Editing a minibinder against a Mov34/MPN/PAD-1 family protein

The target was a Mov34/MPN/PAD-1 family protein from Sneathiella.

Target sequence: MIKLVLQDRDLAALADHAAACWPEEACALLVGQEGPGGERRVLRVEVSRNIAEDRTRFFEIDPGLRIRLERELRGQEHCIIGVWHSHPGGPAAPSDADARMVIERQFIWLISAVQDGKVVETNAFSPSPTYGFDPTTLTIITGD

Starting minibinder: MTELEKLKDEARFFIEIYRRIEASGNPYIRLENLLNAIVDYLHEEFPGFSKEEIRKIFLELKK

Computed backbone of the complex, before any changes:
Amino acid sequence: MIKLVLQDRDLAALADHAAACWPEEACALLVGQEGPGGERRVLRVEVSRNIAEDRTRFFEIDPGLRIRLERELRGQEHCIIGVWHSHPGGPAAPSDADARMVIERQFIWLISAVQDGKVVETNAFSPSPTYGFDPTTLTIITGD
Amino acid sequence: MTELEKLKDEARFFIEIYRRIEASGNPYIRLENLLNAIVDYLHEEFPGFSKEEIRKIFLELKK
Repeated sequence: MIKLVLQDRDLAALADHAAACWPEEACALLVGQEGPGGERRVLRVEVSRNIAEDRTRFFEIDPGLRIRLERELRGQEHCIIGVWHSHPGGPAAPSDADARMVIERQFIWLISAVQDGKVVETNAFSPSPTYGFDPTTLTIITGD
Repeated sequence: MTELEKLKDEARFFIEIYRRIEASGNPYIRLENLLNAIVDYLHEEFPGFSKEEIRKIFLELKK
């Protein structure tokens, strides 16, 4: 089973962004590397504007951010390893819309439930080989 | 290396990314928006070429 490792400071940064976007969906890209045994380590998060037409129900990553990151990361060990978004008033789990809009099958999805502008739960998922998503172990570590 | 050759080298890198996203089937990033973002990026790096010229070069190389 794939494992995703995230520092508490990065989770806090995502929570701040989710609060700033409430009641719209917030989104971000996860930059990191694959470790031993299929473990994925988030080294930093890159928050994105949500450019979707209906931002209360959908998210779309700013393609300008995606392009700048790909160029920055060219030739480095680190890469974009996943995507995060928030569900304002919804569960920390993929929606039917999320299942239809899979970006890349190798991406880990990190999803935060937001209630009253505050992140209350965050879970990780991997796209299933068939349809939908499988739960992925999420480990939060401290920087101290 | 000429400015044109530098532009083409950068464009080839982004063609690979464009094709990867295109192949995902149902991308979050609409391909038209992705192309516009690539052209915008390349225009910032190579301001001696217009966006229209960059788009044309990119699409020709992508063929």

All structures and binding changes here were computed predictions, not laboratory observations.

The first candidate, R20Y with Y41L, appeared to impair predicted binding. On binder helix 1, Arg20 had formed a salt bridge with target Glu70, despite lying near target Arg66. Tyrosine gave that up to pack against and hydrogen bond with target Glu104. On helix 2, Leu41 kept Tyr41's contacts with target Ile67 and Arg71 but missed Arg68. Either loss could have mattered, and neither edit was kept.

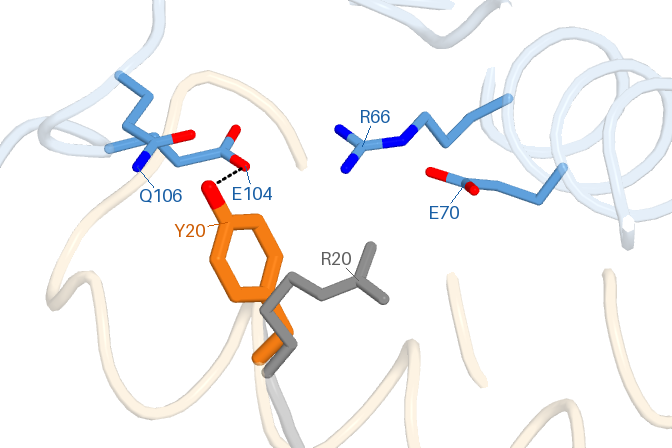
R20Y beside target Arg66, Glu70 and Glu104, with the old side chain in gray, the new one in orange and target residues in blue. Dashes in these pictures mark polar contacts in a single prediction; some don't hold up in repeat predictions, and the text doesn't count them.

Following S24A and N33R, the target was predicted to be bound about as well as before. At the end of binder helix 1, Ala24 lost serine's hydrogen bond to the backbone of target Ile103. On helix 2, Arg33 replaced a hydrogen bond to target Glu60 with a salt bridge and also reached target Ile51. Gains and losses may have cancelled, and the starting sequence remained the working design.

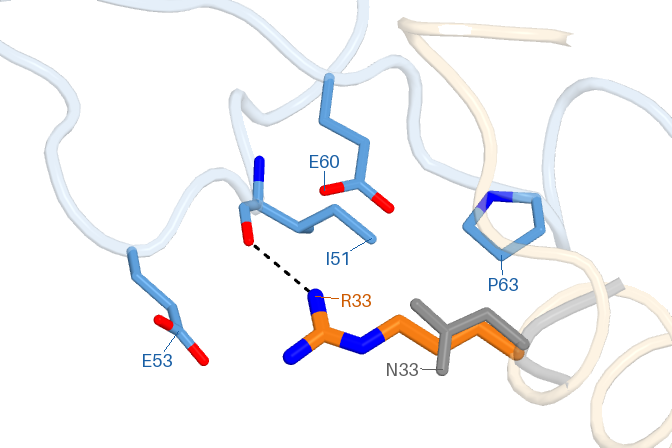
N33R with target Ile51, Glu53, Glu60 and Pro63.

The candidate carrying F14L and A37G was computed to bind far more weakly than the working design. Binder Phe14, on helix 1, had rested against target Ile67 and Arg71, whereas leucine only grazed Ile67. On helix 2, Gly37 lacked the methyl group that had met target Pro63. Both edits removed nonpolar surface, and glycine also tends to destabilize helices, so either could have been responsible.

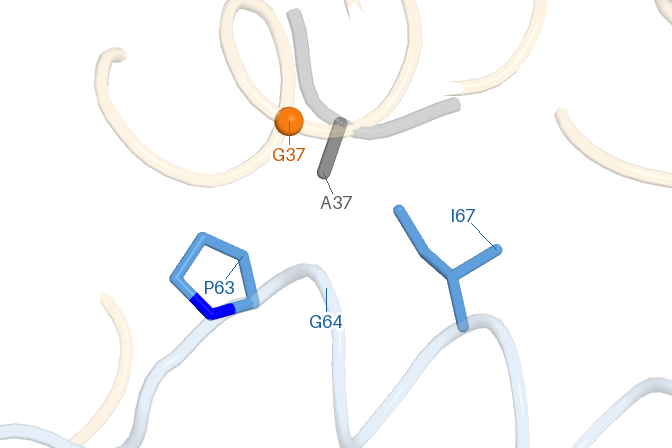
A37G with target Pro63, Gly64 and Ile67.

The model estimated that F14I with N33L greatly diminished binding. Binder Ile14 lost the packing on target Arg71 and scarcely reached Ile67. Binder Leu33, with no polar side-chain group, could not keep asparagine's hydrogen bond to target Glu60 and made only glancing contacts in return.

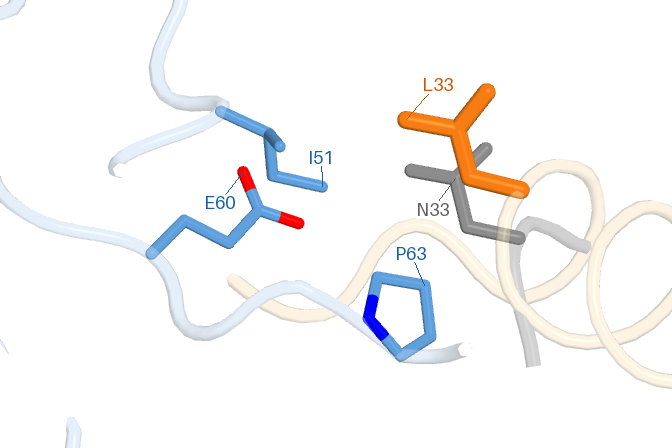
N33L with target Ile51, Glu60 and Pro63.

The modelled interface for R30F was likely about as good as that of the working design. Arg30, on binder helix 2, had formed a salt bridge with target Glu60, while phenylalanine found no consistent partner. Binder Asn33 also lost its hydrogen bond to Glu60, which suggested that these polar contacts added little overall. The edit was not retained.

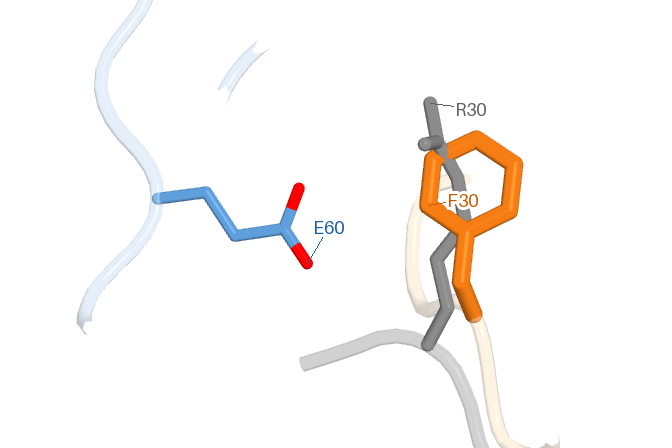
R30F with target Glu60.

F14Y with N33I appeared to impair predicted binding severely. Binder Tyr14 still lay against target Ile67 and Arg71 and added a hydrogen bond to Arg71, but binder Glu10 lost its salt bridge to that arginine. Binder Ile33 exchanged the hydrogen bond to target Glu60 for packing on Pro63, which binder Ala37 stopped contacting. The new contacts may have displaced more useful ones.

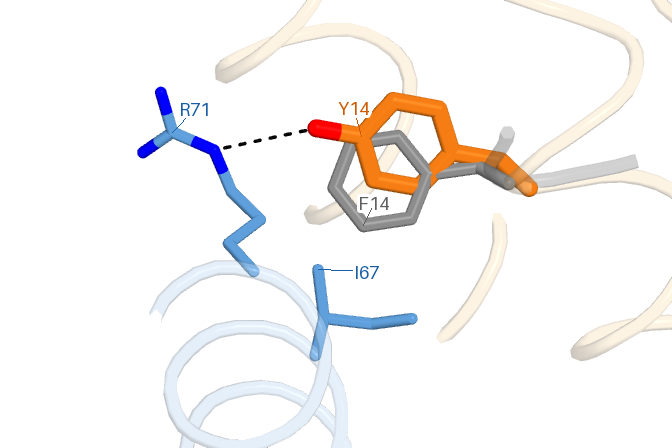
F14Y with target Ile67 and Arg71.

Following I29W and A37W, the target was expected to be bound far worse than by the working design. On binder helix 2, Ile29 had touched target Arg66, and Ala37 had fitted against target Pro63. The edited binder could not be placed reliably, so its contacts were unknown. Crowding by the bulky tryptophans was plausible, particularly in a space that had held only a methyl group.

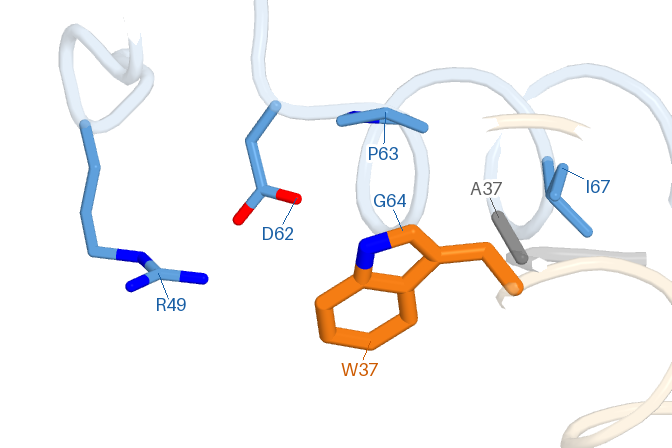
A37W with target residues including Pro63, Gly64 and Ile67.

With I21L and R30F, the binder was predicted to bind more strongly than the working design. On binder helix 1, residue 21 shifted its packing from target Arg66 to Glu104. Binder Phe30 gave up the salt bridge to target Glu60, this time finding a nonpolar partner in target Ile103. Since R30F alone had been neutral, the gain seemed to depend on Leu21, perhaps in cooperation with the ring. Both edits entered the working design.

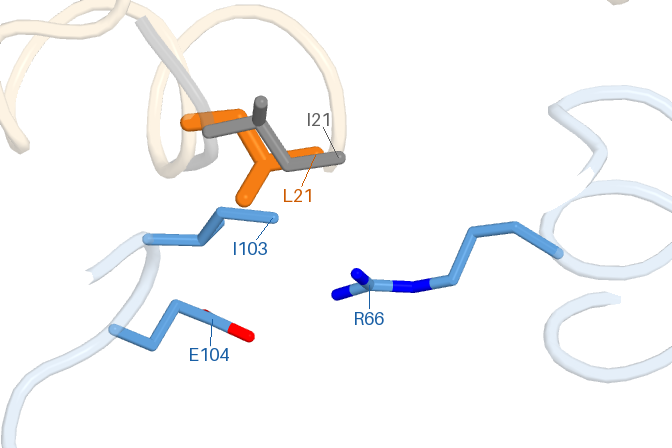
I21L with target Arg66, Ile103 and Glu104.

By the model's estimate, L21I with L34A sharply diminished binding. Restoring isoleucine at binder position 21 removed the contact with target Glu104, and Ala34, on helix 2, no longer reached target Ile67. The reversion probably undid the previous gain, while shortening Leu34 may also have left a hydrophobic gap.

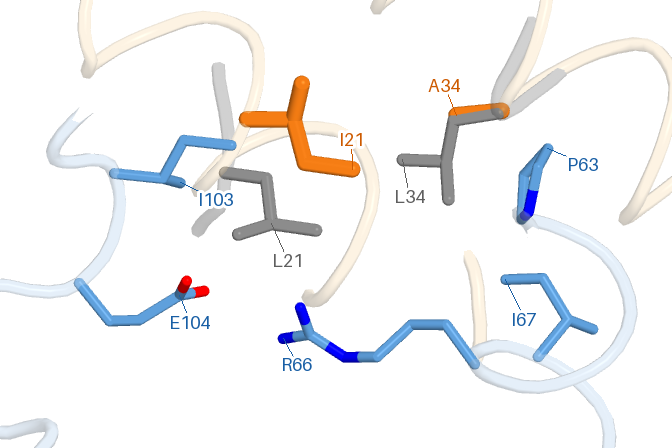
L21I and L34A with target Pro63, Arg66, Ile67, Ile103 and Glu104.

For R20I with L21M, the computed interface was likely worse than that of the working design. Binder Arg20 had by now been pairing with both target Glu70 and Glu104, and uncharged isoleucine held neither. Binder Met21 leaned on target Ile103 instead of Glu104. The missing salt bridges were a reasonable explanation, though the methionine's effect could not be separated.

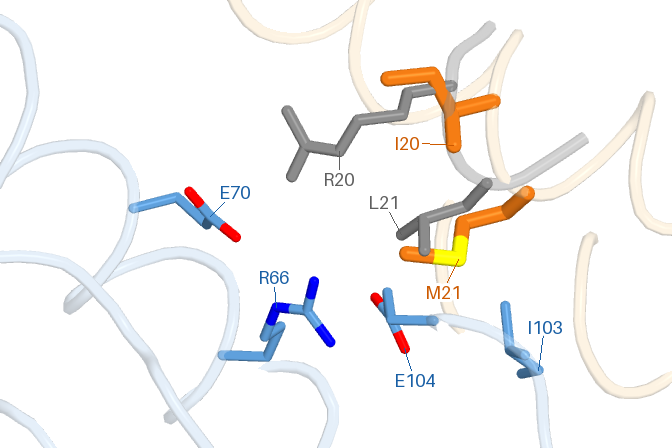
L21M and R20I with target Arg66, Glu70, Ile103 and Glu104.

D9E with R20K appeared to weaken modelled binding. Position 9, on binder helix 1, had no lasting target contact with either side chain. Binder Lys20 kept the salt bridge to target Glu104 but lost the one to Glu70, while staying near the positive charge of target Arg66. Arginine's broad guanidinium group may have been better at spanning both carboxylates.

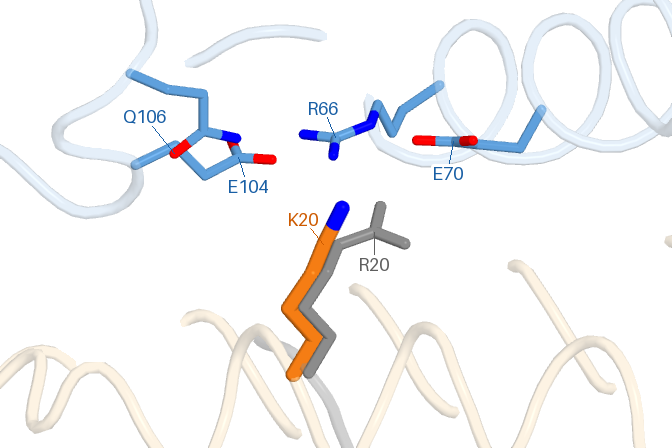
R20K with target Arg66, Glu70, Glu104 and Gln106.

Following F14L and L34N, predicted binding fell far below that of the working design. Binder Phe14 and Leu34 had both covered target Ile67, with Phe14 also meeting Arg71. No dependable arrangement emerged for the new complex, so only general chemistry suggested the cause: a smaller side chain and a polar amide would both cover Ile67 poorly.

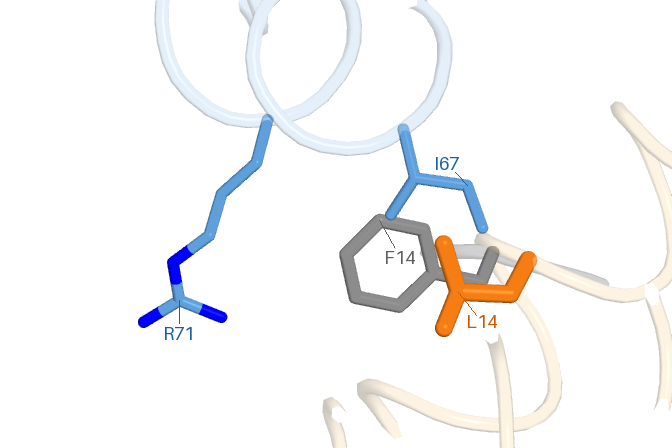
F14L with target Ile67 and Arg71.

Evaluated alone, E10T gave a binder expected to bind far more weakly than the working design. Glu10, on binder helix 1, had formed a salt bridge with target Arg71, which the short, neutral threonine merely brushed. Binder Leu21 and Phe30 also lost their contacts with target Glu104 and Ile103, respectively. This single edit pointed to a need for negative charge opposite Arg71.

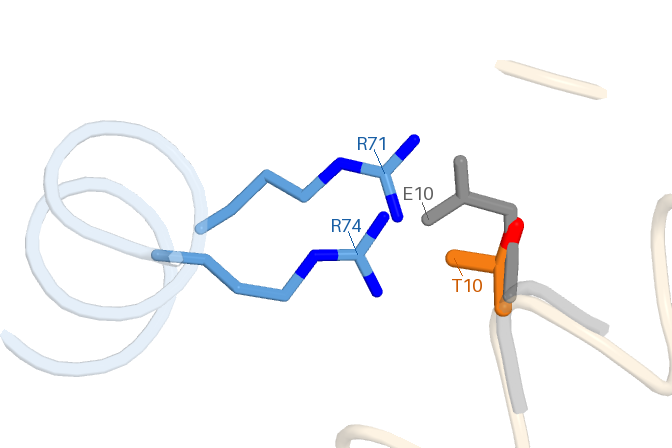
E10T with target Arg71 and Arg74.

The model estimated that F14Y with I17L reduced binding greatly. Binder Tyr14 kept target Ile67 but lost Arg71, while Leu17, on helix 1, met target Glu70 as isoleucine had. Binder Glu10 switched from target Arg71 to Arg74, and binder Arg20 lost its bridge to Glu70. Both tyrosine candidates had thus separated Glu10 from Arg71, hinting that the hydroxyl disturbed this pairing.

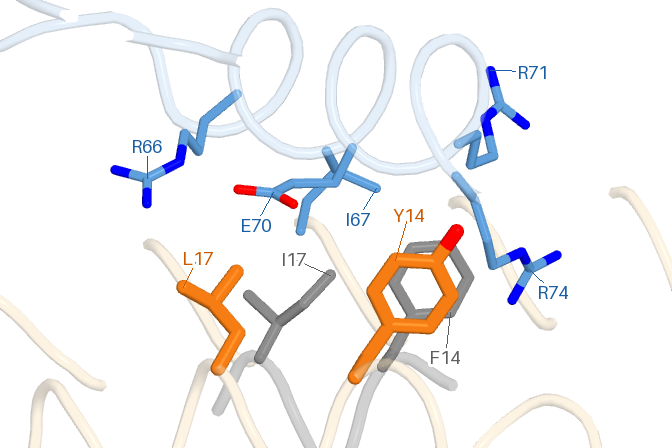
F14Y and I17L with target Arg66, Ile67, Glu70, Arg71 and Arg74.

The predicted interface for Y28P with L34I was likely better than that of the working design. Binder Ile34 touched target Pro63 as well as Ile67, binder Asn33 picked up Pro63, and binder Ala37 picked up Ile67, although contacts with target Ile103 and Glu104 were lost. Neither Tyr28 nor Pro28 held a steady target contact here, but proline often suits the start of a helix, where this binder residue sat. Closer packing or a steadier helix 2 could have helped, and both edits were carried forward.

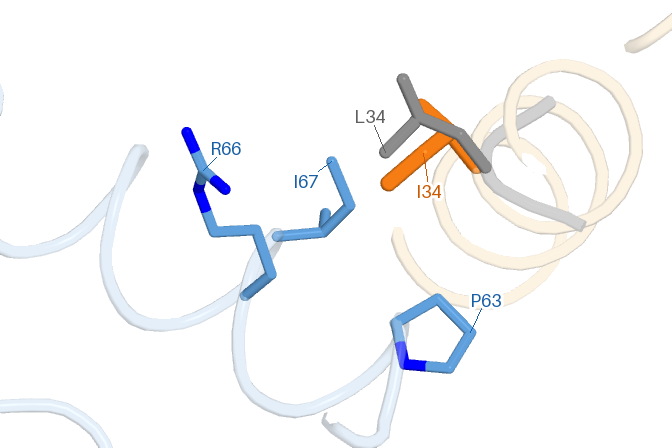
L34I with target Pro63, Arg66 and Ile67.

E10D with I17L appeared to leave predicted binding about unchanged. In the updated working design, binder Glu10 bridged both target Arg71 and Arg74, and aspartate did the same. Binder Leu17 preserved the packing on target Glu70. Charge therefore seemed more important than length at position 10, and the tolerance of Leu17 cast more suspicion on Tyr14 in the earlier pair. Neither edit was adopted.

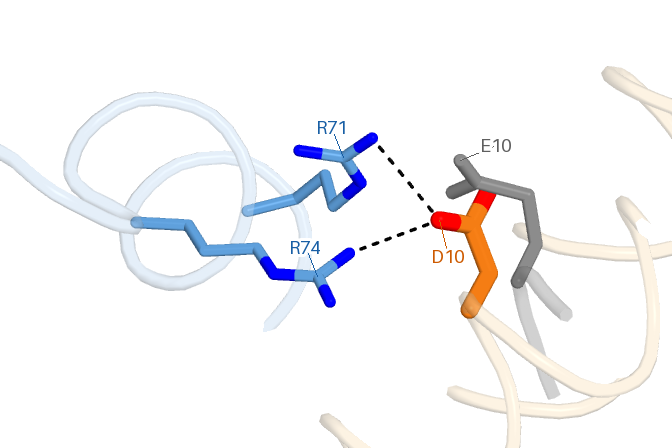
E10D with target Arg71 and Arg74.

Following F14V, the target was predicted to be bound much more poorly than by the working design. Binder Val14 kept neither of the ring's contacts with target Ile67 and Arg71, and binder Phe13, Ala37 and Tyr41 each lost some packing too. With no accompanying edit, the loss belonged to position 14, whose ring probably supported the surrounding interface.

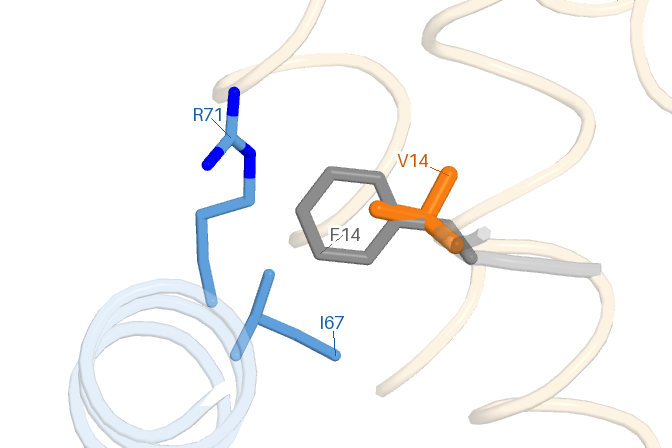
F14V with target Ile67 and Arg71.

The candidate with G25P and A37K was modelled as binding far more weakly than the working design. Position 25, in the binder's loop, only skimmed the target before and after. Binder Lys37 kept target Pro63 but traded Ile67 for Gly64, and binder Glu10 lost its bridge to target Arg71. A long, charged side chain may have fitted this nonpolar spot badly, though proline could also have strained the loop.

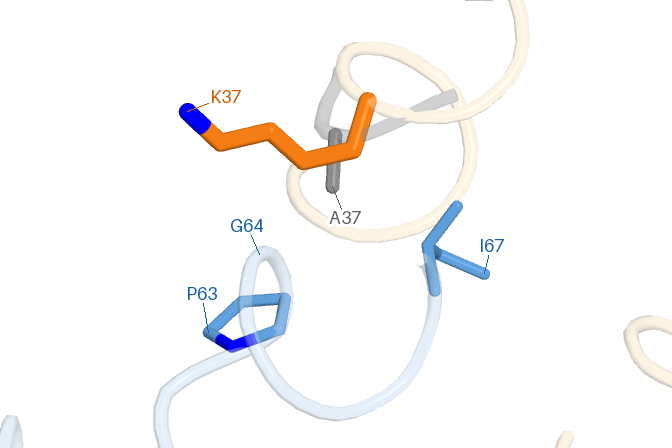
A37K with target Pro63, Gly64 and Ile67.

The model estimated that N26A boosted binding. In the binder's loop, Asn26 had hardly touched target Ile103, whereas alanine settled against it. Binder Ser24 and Phe30 also met Ile103, and binder Leu21 regained target Glu104, although binder Ile34 lost its contacts with target Pro63 and Ile67. Replacing a polar amide with a small nonpolar side chain probably let this region close around Ile103. The edit was kept.

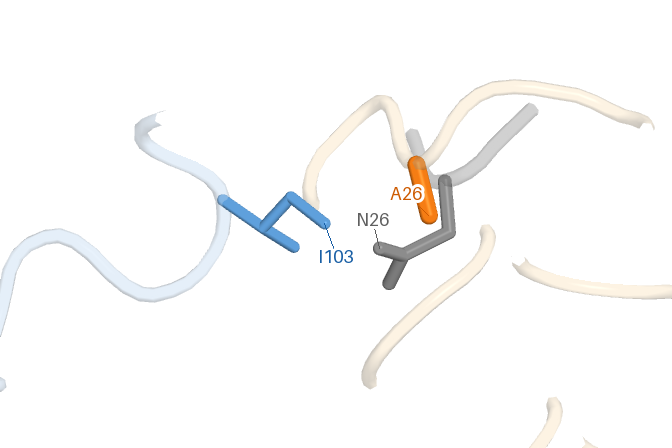
N26A with target Ile103.

The best design overall combined I21L, N26A, Y28P, R30F and L34I. It was predicted to bind far better than the starting minibinder, with a confidently modelled interface.

Final sequence: MTELEKLKDEARFFIEIYRRLEASGAPPIFLENILNAIVDYLHEEFPGFSKEEIRKIFLELKK

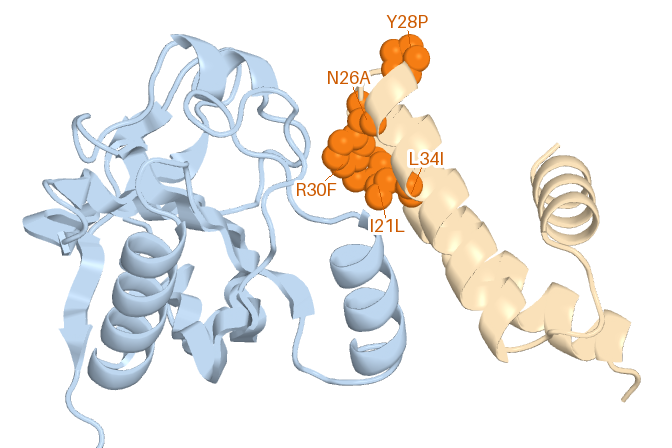
The whole final complex, with the target in pale blue, the binder in pale orange and side chains that differ from the start as orange spheres.

The predictions favored a binder that covered the target helix around Ile67 and Arg71 and matched the charges beside it. The clearest preferences, each supported by a single edit, were phenylalanine at binder position 14 and an acidic residue at position 10, facing target Arg71 and Arg74. Arginine at binder position 20, paired with target Glu70, also seemed preferred, though it was never changed alone. Binder Phe13, Ile17, Ile38 and Tyr41 completed this surface, but Phe13 and Ile38 were never varied.

On binder helix 2, the predictions favored alanine at position 37, against target Pro63 and Ile67, and isoleucine or leucine at 34. Ile34 ended without a steady target contact, so part of its role may have lain within the binder. Near target Ile103 and Glu104, they favored nonpolar packing from binder Leu21, Ala26 and Phe30, while polar contacts to target Glu60 looked dispensable. They argued most directly against removing the charge at binder position 10 or the ring at 14. On the weaker evidence of paired edits, they also disfavored tyrosine at 14, replacing Arg20, a small or polar residue at 34, and glycine or a large side chain at 37.